A phenylalanine on a strand, wedged in sequence between an arginine and an alanine-proline pair, marked this site on the KTSC domain-containing protein from Xanthobacter. The binder was an antibody Fv, with its heavy chain (HC) and light chain (LC) each numbered sequentially. All structures and binding effects described here were computed, not measured.

Target sequence: MNALAQPIVPAAEVSATDDVLIHVRFAPNADIFTIDRLPEGQSGKAWFEHLYANASSYYRTFANGRGFFRIPASVFATL

Starting binder: VH: EVKLEESGGGLVQPGGSMKLSCVASGFTKNPLGTNWVRQSPEKGLEWVAEIFLPPFPPGTHYAESVKGRFTISRDDSKSSVYLQMNNLRPEDTGIYYCTRNKGWSIGYWGQGTLVTVSA VL: DIVLTQSPASLAVSLGQRATISCRASESVYEGEDYFLNWFQQKPGQPPKLLIYSASKLASGVPARFSGSGSGTDFSLNIHPMEEDDIAMYFCQQDKEDTYTFGGGTKLEIK

This is the structural model for those sequences.
């Protein structure tokens, strides 16, 4: 979100840190072993499915059952 | 009962290309992924690439030493995984193993296929 | 990447005695109440074979004379009693991180 009175948008290098990072690791049985920012009372599976349904374009995989979402903060706020 | 069979290794000149294949049989359900691991006297065992298998979210990942040169892919109708290797270098020489996860661990291994990159 | 440092690089042990191989990880391999540290055996002309997973659990078909222990960043593979069939290379390997890395190996021989 750019401030109205300040088009100091040229501090883009600083704003690149606005991304929300959510790491996930799958267990061998395809359940969620760990996932970041898990809302209280929600299962890891439900949280991953919600993120994937709404933000899969920001998802990439690592090896060993790991992956992560790198979601712009403005997009994450709408999730 | 389970088996992984690699093929496609051989002799190639630096800068050349080669495609390895791995055929899986006897698996009643997919493990987490299929990997390529290579071994040389100089560098020992070195993980190269992984491709996830259904029902895990699709994806690939590569060791830094091969990024941009190697591509892992799969053909589920043939129970096969491939490693396309481009712009090969002498340091890519080694025995290439196809592996699959057994639980968390890379516990299933093929016999290996030798890749020699030499002028 | 997590660097695994094995010691010694070579070890000669008399039949019936105890062989001990060490593996130190550059950072923790602990996650979700488990240690993601494995041991492999490799004989000439064969692929690596899984011996120990989760630091201390025997893989299927592995004799009870093999055992693994350790915590944090320091781990050991023990073979007791040493038998001729145990002449091989031994590697530790981690599967905690987003890549797989291996130790440099230990050559085990009969003294």
């Amino acid at each position: 979100m750019n401030a109205l009175a300040q088009p100091i948008v040229p501090a883009a290098e600083v704003s690149a840190t606005d991304d929300v990072l959510i790491h996930v690791r799958f267990a061998p049985n395809a359940d969620i072993f760990t996932i970041d920012r898990l809302p209280e009372g929600q299962s890891g599976k439900a949280w991953f499915e919600h993120l994937y349904a709404n933000a899969s374009s920001y998802y990439r995989t690592f090896a060993n059952g790991r992956g992560f979402f790198r979601i712009p903060a403005s997009v994450f706020a709408t999730l | 009962e389970v088996k992984l069979e690699e093929s496609g290794g051989g002799l190639v000149q630096p800068g050349g290309s080669m495609k390895l294949s791995c055929v899986a049989s006897g698996f009643t359900k997919n493990p987490l992924g299929t990997n390529w691991v290579r071994q040389s006297p100089e560098k020992g065992l070195e993980w190269v690439a992984e491709i996830f298998l259904p029902p895990f979210p699709p994806g690939t990942h590569y060791a830094e030493s091969v990024k941009g040169r190697f591509t892992i892919s799969r053909d589920d109708s043939k129970s096969s995984v491939y490693l396309q290797m481009n712009n090969l270098r002498p340091e890519d020489t080694g025995i290439y193993y196809c592996t699959r996860n057994k639980g968390w661990s890379i516990g299933y291994w093929g016999q290996g296929t030798l890749v020699t990159v030499s002028a | 990447d997590i660097v695994l440092t094995q010691s010694p690089a070579s070890l000669a042990v008399s039949l019936g005695q105890r062989a001990t191989i060490s593996c130190r990880a550059s950072e923790s391999v602990y996650e979700g109440e488990d240690y993601f540290l494995n041991w492999f055996q490799q004989k000439p002309g064969q692929p690596p074979k899984l011996l120990i997973y989760s630091a201390s659990k025997l893989a299927s078909g592995v004799p009870a004379r093999f055992s693994g222990s350790g915590s944090g960043t320091d781990f050991s593979l023990n073979i007791h009693p040493m038998e001729e069939d145990d002449i091989a290379m031994y590697f530790c390997q981690q599967d905690k991180e987003d890549t797989y890395t291996f130790g440099g190996g230990t050559k085990l021989e009969i003294k």

That phenylalanine was F26. At the start, the HC loops covered it and the nearby target residues A27, P28 and F33, while the LC loops met target R25, R66 and the stretch from F62 to N64. Binder residues below carry HC or LC; residues without a chain label belong to the target.

The first step was HC N101->Y, at a CDR-H3 position with no steady target contact. The prediction was that this would compromise binding. The tyrosine packed against R25 and F33, but the pose shifted: HC W47 and HC E50 lost A63, and HC L32 traded N64 for A27. Making room for the ring probably cost more than it returned.

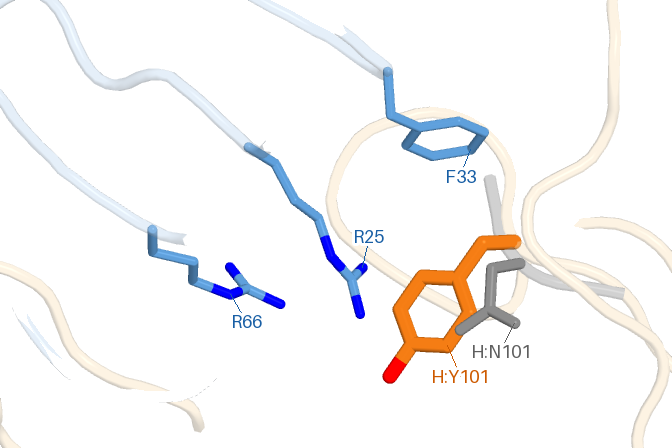
HC N101->Y near target R25, F33 and R66, with the old binder laid onto the new pose (old side chain gray, new one orange, target residues blue). Here and below, any dashes link polar atoms that lie close in one sampled model; a bond that most other predictions lack is treated as absent in the text.

Next came HC P57->L/HC W104->F/LC Y100->Q. The proline had rested on F26 and F48, the tryptophan on R25 through P28 and on F33, and the tyrosine on N64. The variant was expected to bind far more weakly than the running best. It could not be placed reliably on the target. Altering several packing residues at once may have removed too much support.

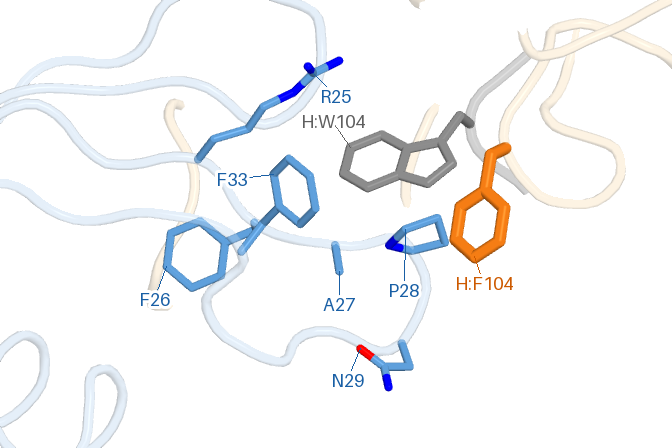
HC W104->F overlaid on the earlier pose, with target R25, F26, P28 and F33.

HC P55->L/LC D95->K/LC D98->T replaced a proline that grazed A30 and two CDR-L3 aspartates. LC D95 had hydrogen-bonded through its backbone to R25 and N64, while LC D98 lay on F62 and paired backbones with A63. The change sharply decreased predicted affinity and left no dependable pose. Losing acids and adding a lysine near target arginines was one plausible cause.

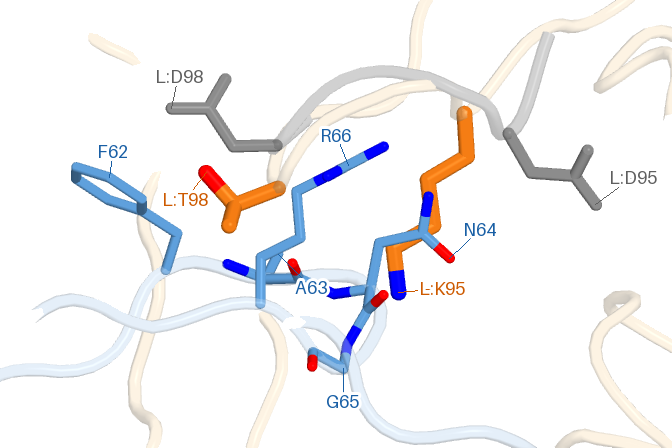
LC D95->K/LC D98->T overlaid on the earlier pose, with target F62, A63, N64 and R66.

LC G32->S added a side chain where a CDR-L1 glycine only brushed F33. The modelled complex was less stable. Serine packed on F33, but HC F56 lost P28. The loop may have needed glycine's flexibility, though the contacts did not settle this.

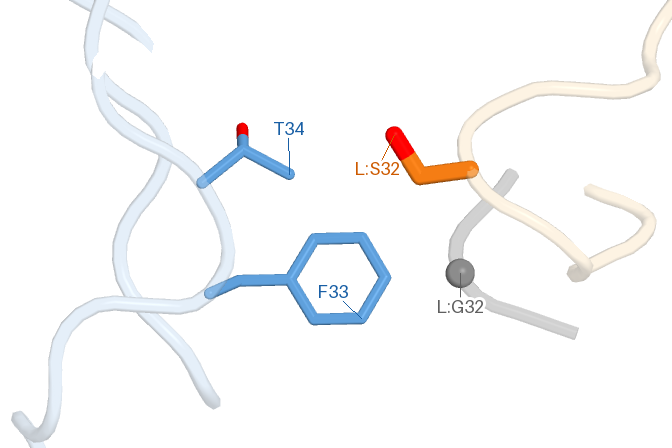
LC G32->S beside target F33 and T34.

LC K96->Y replaced a lysine whose backbone hydrogen-bonded to R25 and R66. Predicted binding strength was lower than for the running best. Only the R66 bond remained at this position. LC Y100 gained a bond to the N64 backbone, but HC W47 and HC F52 lost A63, and LC F36 lost F33. In these surroundings, the ring seemed to unsettle other contacts.

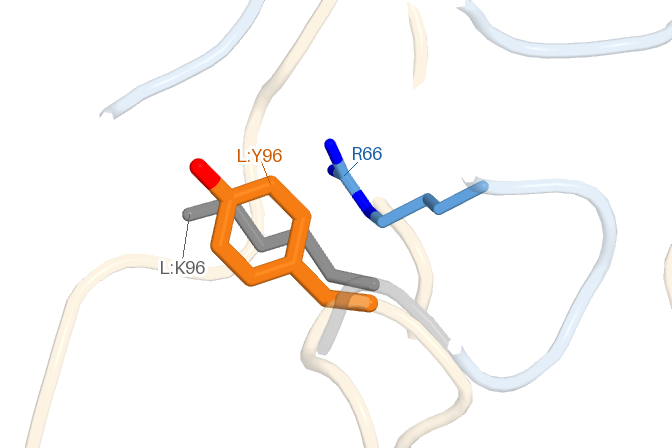
LC K96->Y beside target R66, with the old binder laid onto the new pose.

LC D95->E/LC E97->T/LC D98->R changed the CDR-L3 acids whose backbones bonded to R25, N64 and A63. These substitutions would probably compromise binding severely. No credible pose emerged. The loop became more positive beside an arginine-rich surface, which may have repelled it.

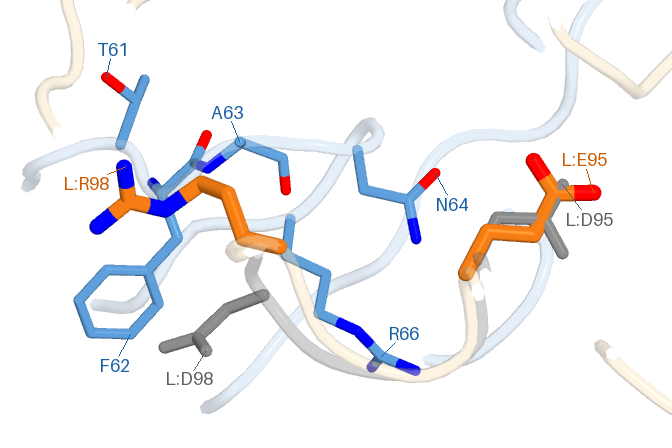
LC D95->E/LC D98->R overlaid on the earlier pose, with target F62, A63, N64 and R66.

In LC E97->T/LC D98->V/LC Y100->W, the outgoing residues had all contacted the F62 to N64 stretch. Binding was predicted to be much weaker than for the running best, and the binder's position was uncertain. Adjacent beta-branched residues might have distorted the loop, although lost charge or the bulkier ring could also have been responsible.

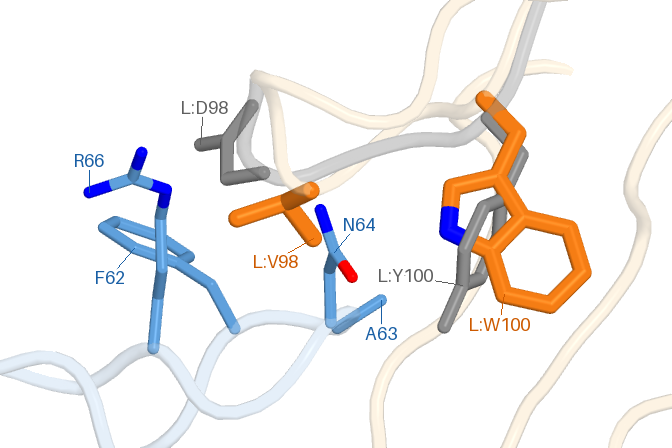
LC D98->V/LC Y100->W overlaid on the earlier pose, with target F62, A63, N64 and R66.

HC F56->W/LC E31->D/LC D95->G followed. HC F56 had packed on F26, P28 and A30; LC E31 had formed salt bridges with R25 and R66 and touched F33; LC D95 had bonded to R25 and N64. Computed affinity fell steeply, with no trustworthy pose. A larger ring, a shorter acid and a looser backbone were all possible causes.

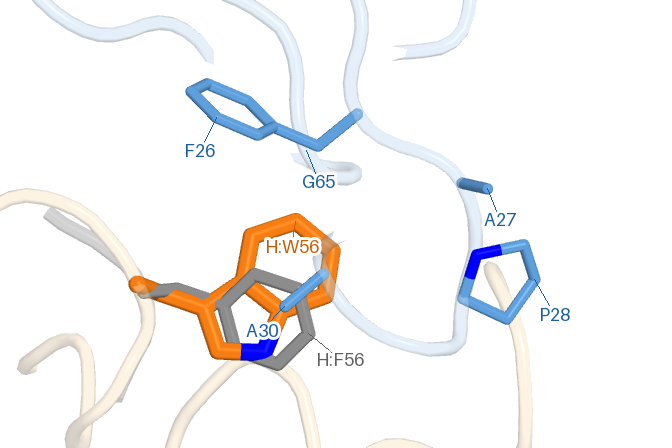
HC F56->W beside target F26, P28 and A30.

HC F56->H/LC K96->Y/LC Y100->R altered the ring on F26, P28 and A30, the lysine bonded to R25 and R66, and the tyrosine on N64. The modelled complex was more stable, and this variant became the running best. In a shifted pose, HC H56 kept only F26, LC Y96 both bonded to and packed on R66, and LC R100 skimmed A63 and N64. HC H61 gained hydrogen bonds to T61 and HC P55 settled on A30, while HC W47 and HC E50 lost their hold on A63 and N64. Since LC K96->Y had fared worse alone, the gain probably depended on the other substitutions or on the combination.

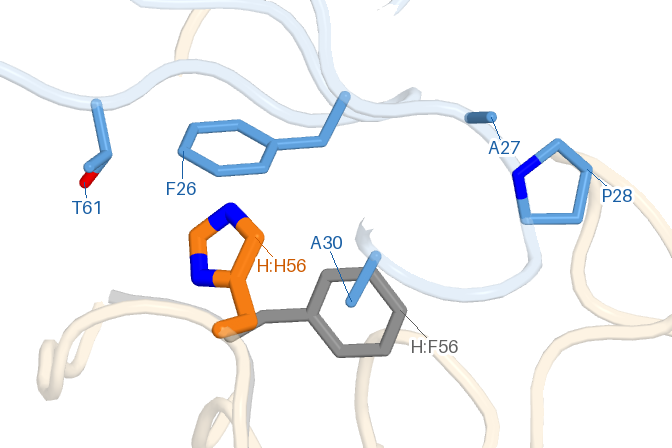
HC F56->H beside target F26, P28 and A30.

On this new background came HC L32->N/LC E97->T/LC D98->R. The leucine now lay on P28 and A30, both acids touched F62, and LC E97 paired backbones with A63. Predicted binding strength was far below the running best. The asparagine and threonine made only glancing contacts, the backbone pairing disappeared, and HC H61 lost its grip on T61 and F62. LC R98 still packed on F62, but its charge probably suited nearby R60 poorly.

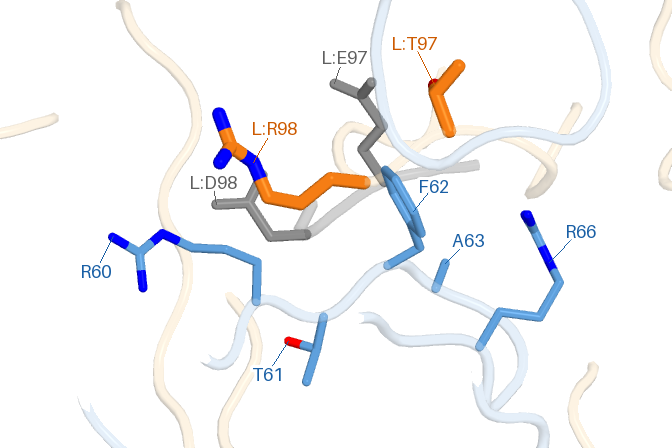
LC E97->T/LC D98->R near target R60, F62 and A63.

LC D98->E lengthened the acid resting on F62. The prediction was improved binding, and the substitution was carried forward. Glutamate kept F62 and formed a salt bridge with R60, which the extra methylene presumably brought within reach. HC L32 also gained A27, while HC H61 gave up one of its bonds to T61.

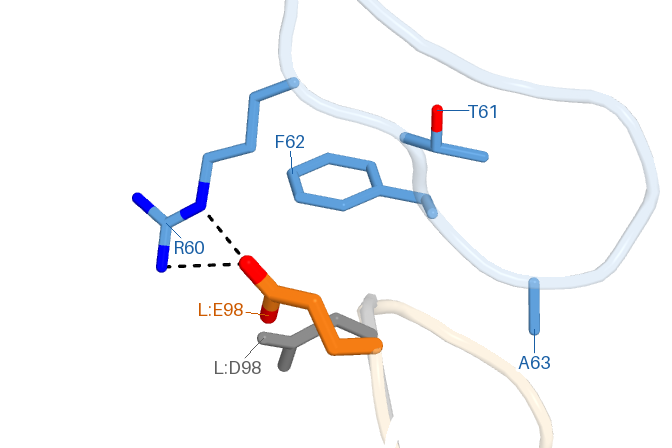
LC D98->E near target R60 and F62.

HC W104->F was then tried alone. The tryptophan had packed on R25, A27, P28, F33 and N64 and hydrogen-bonded to the F26 backbone. The variant was expected to bind more weakly than the running best. Phenylalanine packed on F26, A27, P28, N64 and G65 but lost R25, F33 and the hydrogen bond. The indole's breadth and its NH donor both seemed useful, and new LC bonds to A63 and N64 did not compensate.

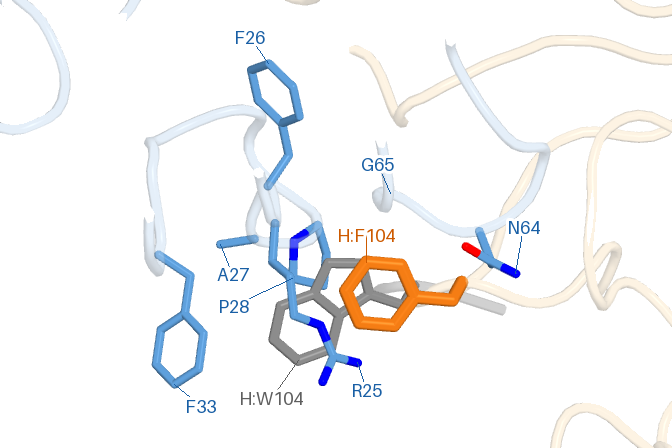
HC W104->F among target R25, F26, P28, F33 and N64.

HC L32->F enlarged the CDR-H1 residue lying on A27, P28 and A30. Predicted affinity decreased greatly. The ring left A30, kept A27 and P28, and reached F26, N64 and G65. This wider contact did not explain the loss, though the ring may have crowded the area used by HC W104.

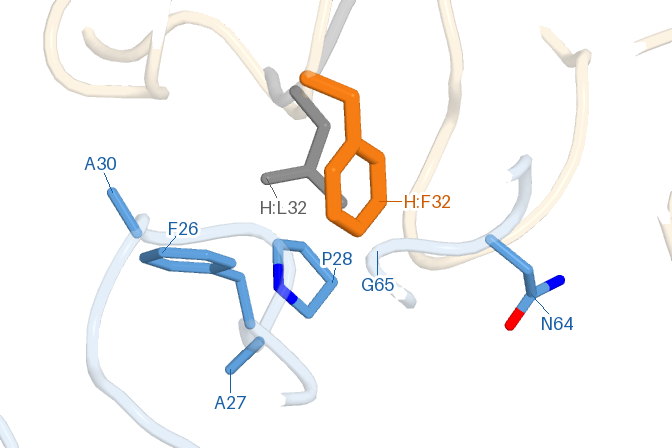
HC L32->F among target F26, A27, P28, A30 and N64.

HC L32->Y/HC P58->Y/LC E98->V changed that same leucine, a proline just brushing Y52, and the glutamate on R60 and F62. The complex was computed to be far less stable and had no well-defined pose. Valine could not form the salt bridge, and another ring at HC 32 was also suspect, but their effects could not be separated.

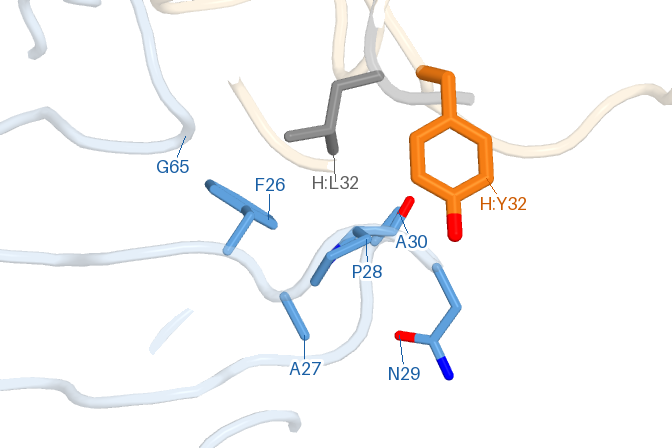
HC L32->Y overlaid on the earlier pose, with target F26, A27, P28 and A30.

LC E31->Q neutralized a glutamate that by now bridged only to R66. Predicted binding strength was about level with the running best, and the substitution was not kept. Glutamine made only faint contact with R66, suggesting that this salt bridge contributed little.

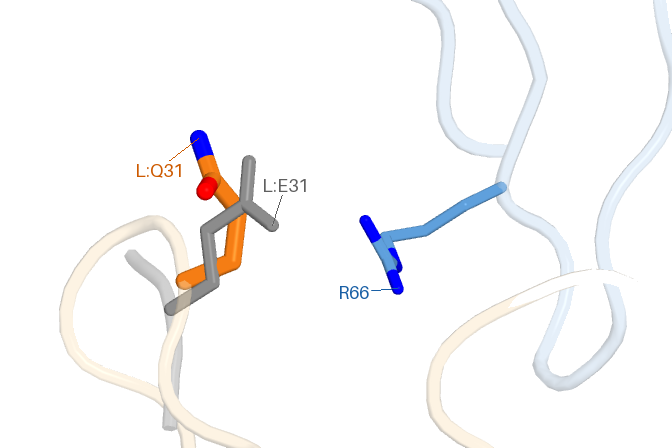
LC E31->Q beside target R66.

The best design overall carried HC F56->H/LC K96->Y/LC D98->E/LC Y100->R. It was predicted to bind far better than the starting binder, with a confidently modelled interface.

Final binder: VH: EVKLEESGGGLVQPGGSMKLSCVASGFTKNPLGTNWVRQSPEKGLEWVAEIFLPPHPPGTHYAESVKGRFTISRDDSKSSVYLQMNNLRPEDTGIYYCTRNKGWSIGYWGQGTLVTVSA VL: DIVLTQSPASLAVSLGQRATISCRASESVYEGEDYFLNWFQQKPGQPPKLLIYSASKLASGVPARFSGSGSGTDFSLNIHPMEEDDIAMYFCQQDYEETRTFGGGTKLEIK

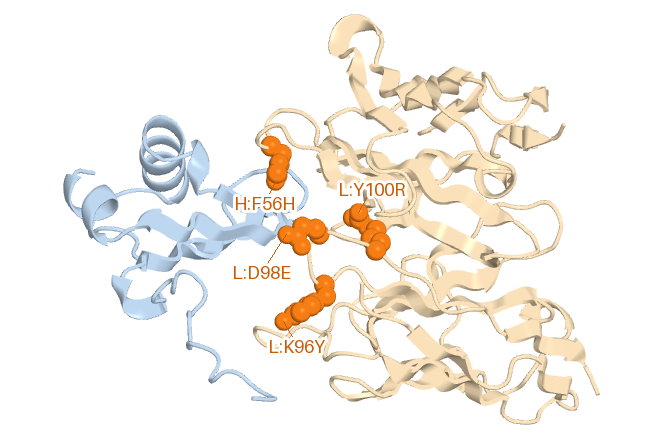
The whole final complex, with the target pale blue, the binder pale orange and side chains that differ from the start as orange spheres.

For this target, the predictions favored well-fitted packing around F26 and P28: tryptophan at HC 104 to span the patch and bond to the F26 backbone, and leucine at HC 32 on A27, P28 and A30. HC H56 and HC P57 completed that cover, although neither was tested alone. Along the R60 to A63 strand, the clearest gain came from glutamate at LC 98, long enough to reach R60. It was flanked by the LC E97 backbone pairing with A63 and by HC H61 on T61 and F62. LC D34 bridged to R25 and LC Y96 lay on R66, the latter favored only together with HC H56 and LC R100. The charge at LC 31 appeared dispensable.

The predictions argued against rings at HC 32 or HC 101, a smaller ring at HC 104, serine at LC 32, and combinations that stripped acids from CDR-L3. Extra contacts alone were a poor guide, since several variants touched more of the target at the substituted position and still fared worse.